The binder in this run, a nanobody, covers a patch of a bacterial DUF3168 domain-containing protein made of one face of a helix and the loops beside it. Much of that surface is alanine, leucine and proline, with charged residues around the edge. All structures and binding outcomes here are computed, and nothing has been measured in the lab.

Target sequence: MSGRDLSGQLRRAVVAALLADPGVVALVGTRIYDYVPAAPAYPFLRCTTAIASPWEATGAVQGSLVRLQVDAFTKDYGRASAELLAAAVVAALDEADPAIPEGSLVSLQWRQSRLLDDPAEQGVTHGVIEFESIAAV

Starting nanobody: QVQLAETGGGLVQPGGARTLSCAASESISNFFETGWYRQAPGKPRELVAEINRNGNTEYGDSLKGRFTISRDNAANTVNLQMNNLAPEDTALYYCNALAVERKSSKYYWGQGTQVTVSS

Numbering is sequential along each chain, with no antibody scheme. At the start, binder F32 lies on target A16 and L19, while binder E50 and E58 form salt bridges with target R12. Binder Y107 covers the target loop from A99 to P101, with framework Y37 and W109 also against P101. Each candidate is built on, and compared with, the best design so far, which I call the template.

## Candidate 1: position 104

S to R at position 104 is worth a look, because it doesn't move predicted binding. This CDR3 serine only grazes target D97, and arginine does the same. A nearby opposite charge evidently does not guarantee a salt bridge. The starting design remains the template.

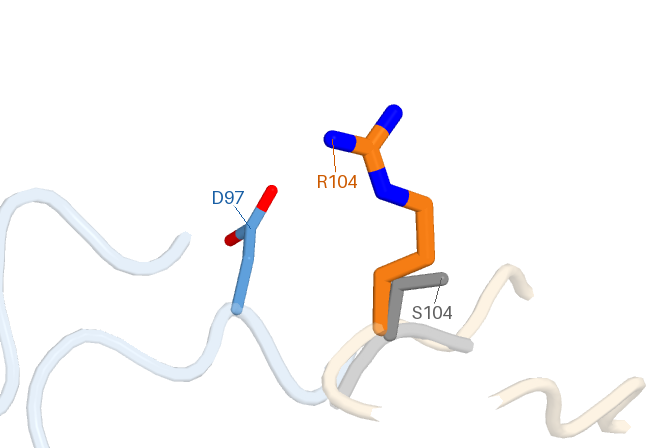
S to R at position 104 near target D97, with the old side chain gray, the new one orange and target residues blue. Each close-up shows one of several predicted models, with close polar atoms joined by dashes; the discussion ignores those that don't recur across predictions.

## Candidate 2: positions 98 and 107

The binder bearing L to Y at position 98 and Y to R at position 107 is predicted to engage the target less tightly than the template. In CDR3, L98 skims target A99 and Y107 covers A99, I100 and P101. The variant has no reliable pose, so I can't separate the two effects. Neither substitution is kept.

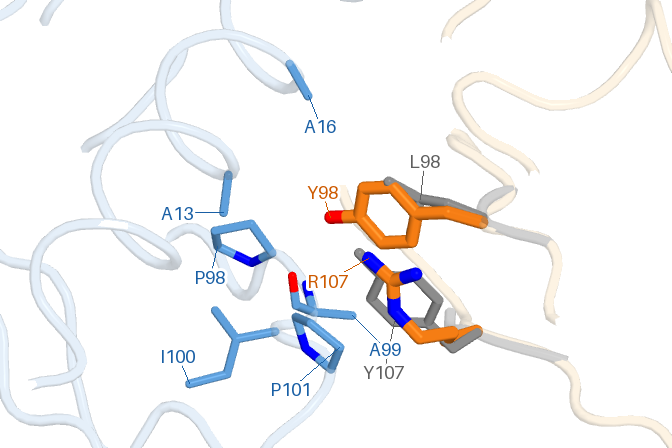
L to Y at position 98 and Y to R at position 107, laid onto the template's pose near target A16 and P98 to P101.

## Candidate 3: position 106

The way I see it, K to D at position 106 is a loss for predicted binding. The CDR3 lysine hardly reaches target A99 and the variant's placement is uncertain, so contacts don't explain this. An added negative charge may be unwelcome near an acidic target loop. K106 stays.

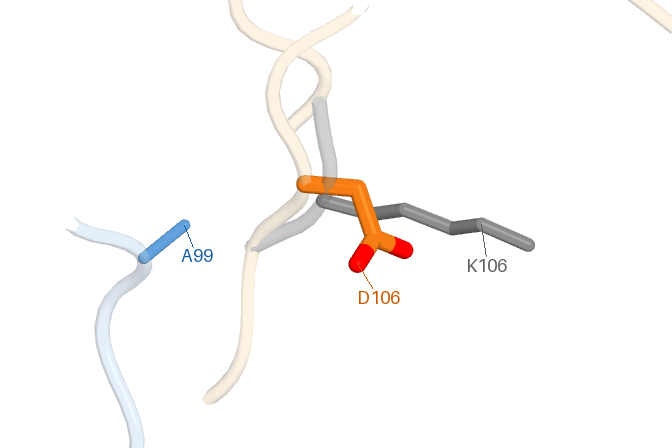
K to D at position 106 beside target A99.

## Candidate 4: positions 32 and 98

F to Y at position 32, with L to Y at position 98, seems to enhance predicted affinity. In CDR1, Y32 keeps phenylalanine's packing on target A16 and L19. Y98 goes beyond leucine's glancing contact, resting on target A99 and hydrogen bonding to its backbone, and binder V100 picks up target A16. Tyrosine offers both a flat ring and a hydroxyl, which may suit small side chains and exposed backbone. The credit is shared, and the pair enters the template.

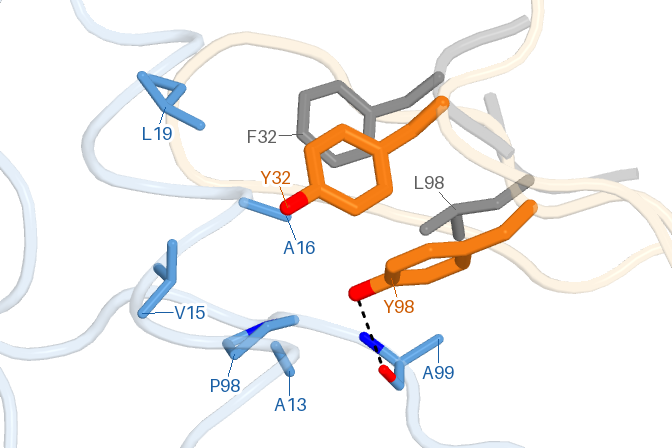
F to Y at position 32 and L to Y at position 98, with target A16, L19, P98 and A99.

## Candidate 5: positions 50, 102 and 107

E to Q at position 50, R to G at position 102 and Y to R at position 107 together improve predicted binding greatly. In the current template, CDR2's E50 has only slight contact with target R12, whereas Q50 packs and hydrogen bonds there. G102 gives up arginine's salt bridge to target D21 and its packing on P22. R107 covers target A99 to P101 as tyrosine did, and adds a hydrogen bond to the A99 backbone.

The pose shifts as well. Binder Y32 reaches target A20, and framework R45 forms a salt bridge with target E102. Binder Y98 and K103 lose backbone hydrogen bonds to target A99 and A91 respectively, and binder V100 leaves target A16. All three substitutions carry forward. R107 also appeared in candidate 2, so its value may depend on its company.

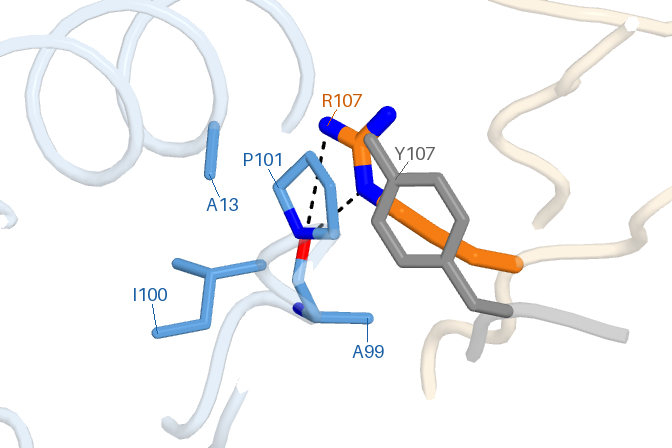
Y to R at position 107 against target A99, I100 and P101.

## Candidate 6: positions 32, 33 and 98

The binder bearing Y to Q at position 32, E to G at position 33 and Y to F at position 98 is predicted to bind far less tightly. In the template, Y32 covers target A16, L19 and A20, E33 brushes the same helix, and Y98 lies on target A16 and A99. No dependable pose emerges. Losing the ring at 32 is a plausible cause, though it isn't isolated. The template stands.

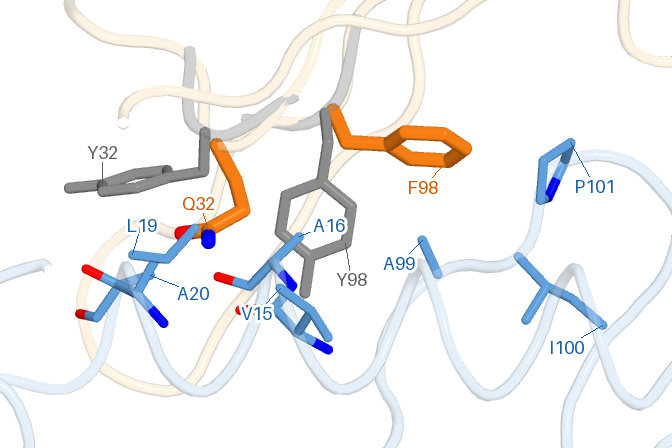
Y to Q at position 32 and Y to F at position 98, laid onto the template's pose near target A16, L19, A20 and A99.

## Candidate 7: positions 50, 56 and 98

To my eye, Q to Y at position 50, N to K at position 56 and Y to F at position 98 add up to a large predicted loss. A bulky ring replaces the glutamine bonded to target R12, and CDR2's N56, which only skirts target I32 and Y33, becomes charged. The pose is too uncertain to assign blame. F98 features in this setback and the previous one, but never alone. None is kept.

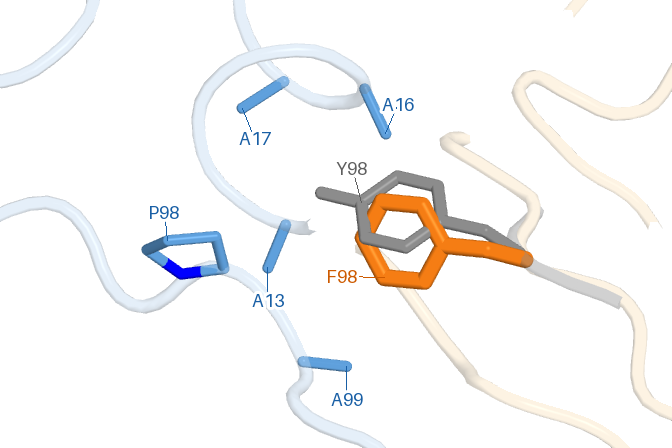
Y to F at position 98, laid onto the template's pose near target A16, P98 and A99.

## Candidate 8: positions 53, 58 and 107

R to S at position 53, E to W at position 58 and R to W at position 107 seem to diminish predicted affinity sharply. Position 53 stays marginal to target L19, and W107 reproduces arginine's contacts. In CDR2, W58 still packs on target R12 but cannot make glutamate's salt bridges to R11 and R12.

Binder R45 also loses target E102, and binder L47 loses target R12. New contacts from binder E33 to target R12 and binder V100 to target A20 don't compensate. I suspect the lost charge pairs, and the template is unchanged.

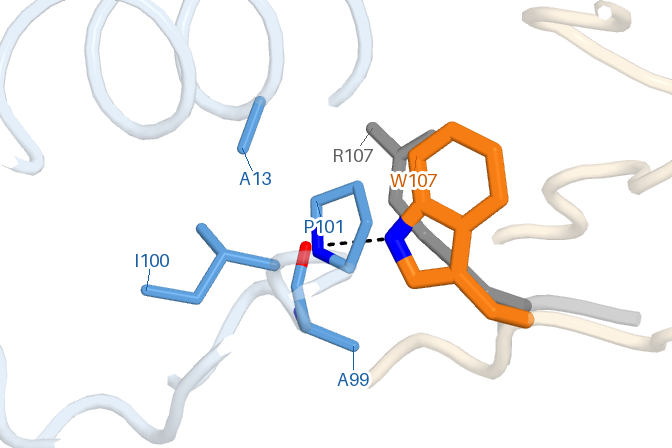
R to W at position 107 against target A99, I100 and P101.

## Candidate 9: position 32

Y to W at position 32 deserves a look, because it badly impairs predicted binding. Tyrosine sits on target A16, L19 and A20, while the tryptophan variant finds no convincing pose. This substitution comes alone, so being aromatic is not enough here. The larger ring system probably fits poorly against the helix. Y32 stays.

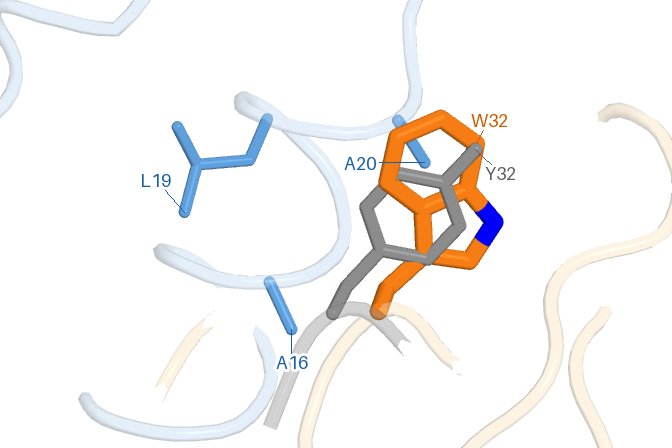
Y to W at position 32 beside target A16, L19 and A20.

## Candidate 10: positions 32, 106 and 107

With Y to F at position 32, K to I at position 106 and R to I at position 107, the binder is expected to engage far less tightly. It sheds a hydroxyl at the target helix and positive charges beside the A99 loop, and cannot be placed with confidence. Short, branched isoleucine may lack arginine's reach across A99 to P101, but the effects are entangled. All are dropped.

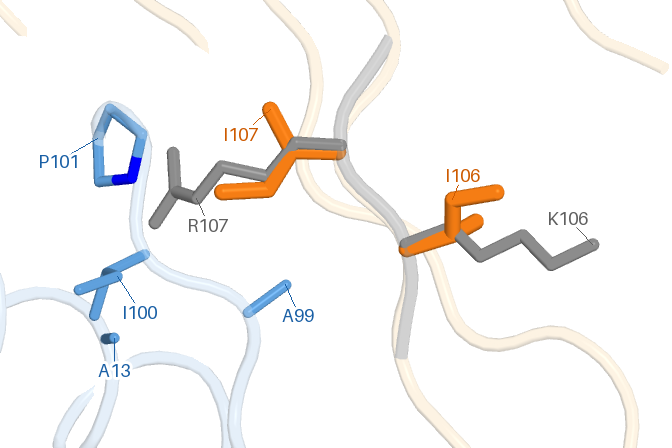
K to I at position 106 and R to I at position 107, laid onto the template's pose near target A99 to P101.

## Candidate 11: positions 50 and 106

I read Q to N at position 50, with K to R at position 106, as a non-event for predicted binding. The shorter N50 packs on target R12 without glutamine's hydrogen bond, and R106 stays at the fringe of target A99. Binder W109 gains a hydrogen bond to the target P101 backbone, while binder E58 loses its packing on R12. The hydrogen bond from position 50 looks dispensable, and the template stays as it is.

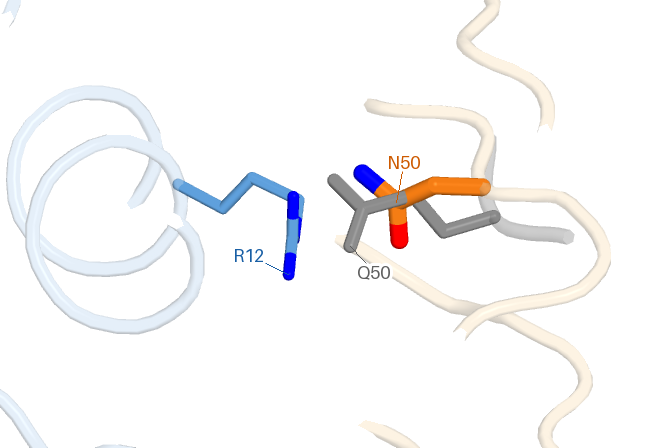
Q to N at position 50 beside target R12.

## Candidate 12: position 52

N to V at position 52 seems to cut predicted affinity steeply. This CDR2 asparagine packs on target L19, so a hydrophobic replacement sounds reasonable, yet the variant has no trustworthy pose. Valine's branching may crowd the site, or the amide may support the loop's shape. N52 is retained.

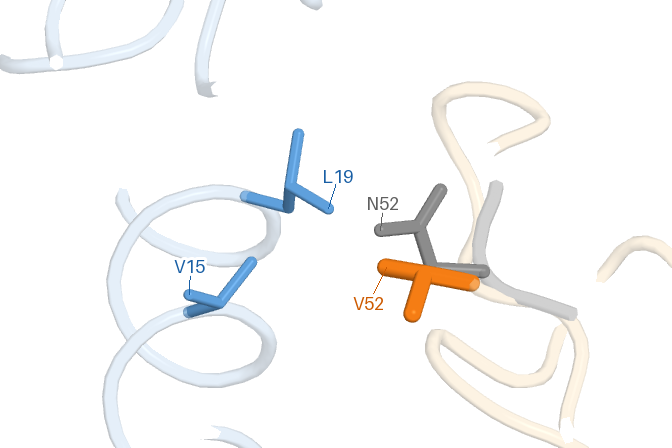
N to V at position 52 near target V15 and L19.

## Candidate 13: position 50

Q to E at position 50 merits a look, because it impairs predicted binding. Restoring the original glutamate keeps the packing on target R12 and swaps the hydrogen bond for a salt bridge. Binder L47 loses R12, while binder Y98 gains target P98. With binder E58 already pairing with R12, another acid may cost more to desolvate than it returns. Q50 stays.

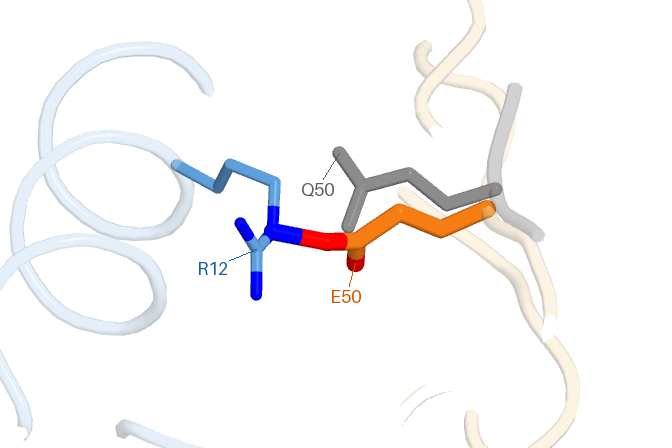
Q to E at position 50 beside target R12.

## Candidate 14: positions 33, 56 and 105

The binder bearing E to K at position 33, N to S at position 56 and S to G at position 105 binds far less tightly in the prediction, with no settled pose. E33 and N56 are peripheral, though K33 could bring a positive charge near target R12. CDR3's S105 hydrogen bonds to the backbone of target D97 and A99, and glycine removes its hydroxyl and loosens the loop. Any of these could matter, and none is carried forward.

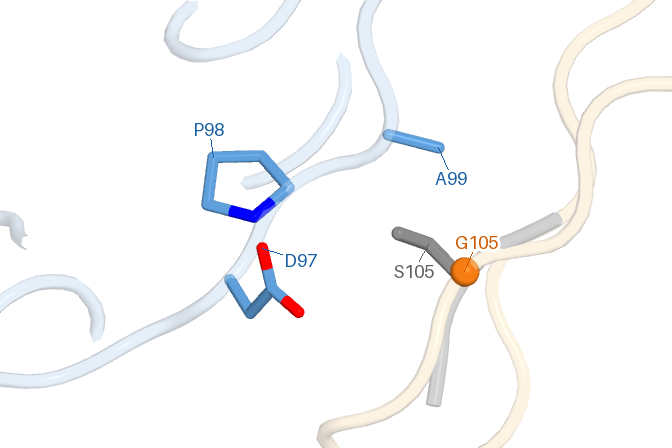
S to G at position 105, laid onto the template's pose near target D97, P98 and A99.

## Candidate 15: position 54

As I see it, N to G at position 54 is a gain for predicted binding. The CDR2 asparagine packs on target T30 and hydrogen bonds to the backbone of T30 and I32, whereas glycine merely brushes L19 and T30. Binder Y98 gains packing on target P98. The local contacts don't explain the gain, though glycine may let the turn relax. G54 joins the template.

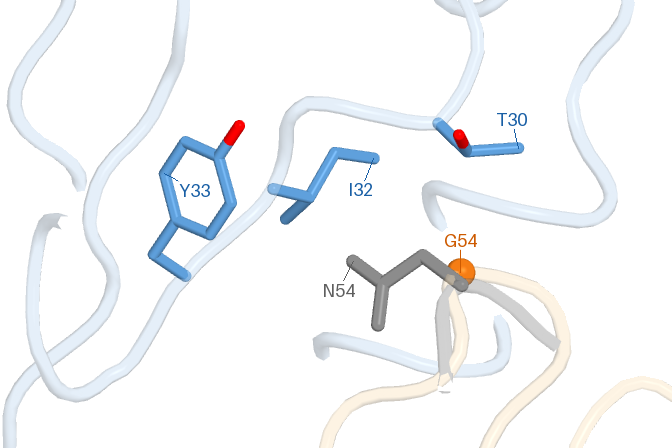
N to G at position 54 near target T30, I32 and Y33.

## What the target wants

Candidate 15 is the best overall, with a confidently modelled interface and far better predicted binding than the start. It carries Y32, Q50, G54, Y98, G102 and R107.

Final nanobody: QVQLAETGGGLVQPGGARTLSCAASESISNFYETGWYRQAPGKPRELVAQINRGGNTEYGDSLKGRFTISRDNAANTVNLQMNNLAPEDTALYYCNAYAVEGKSSKRYWGQGTQVTVSS

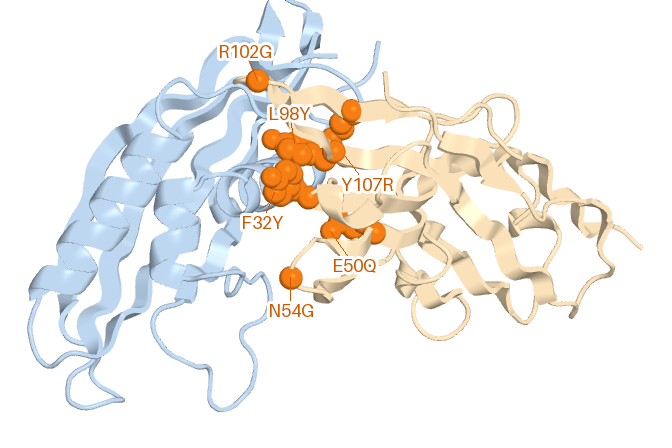
The whole final complex, with the target pale blue, the binder pale orange and side chains that differ from the start as orange spheres.

On the target helix, the predictions favor binder Y32 over A16, L19 and A20, with N52 against L19. Around target R12 they favor a neutral amide at binder position 50, next to L47 and an acidic E58 that also pairs with target R11. Near target T30, they prefer glycine at binder position 54.

Along the target loop from D97 to E102, the favored design combines packing with backbone hydrogen bonds. Binder Y98 spans target A16, P98 and A99, while S105 and the long R107 bond to the loop's backbone. Framework Y37 and W109 rest on target P101, and R45 pairs with target E102. Support for these comes from contacts and combined substitutions, so their individual worth is less certain.

The clearest things to avoid are W at 32, V at 52, E at 50 and D at 106, each of which lowers predicted binding on its own. An extra salt bridge or a more hydrophobic side chain is no assurance of a better prediction on this surface.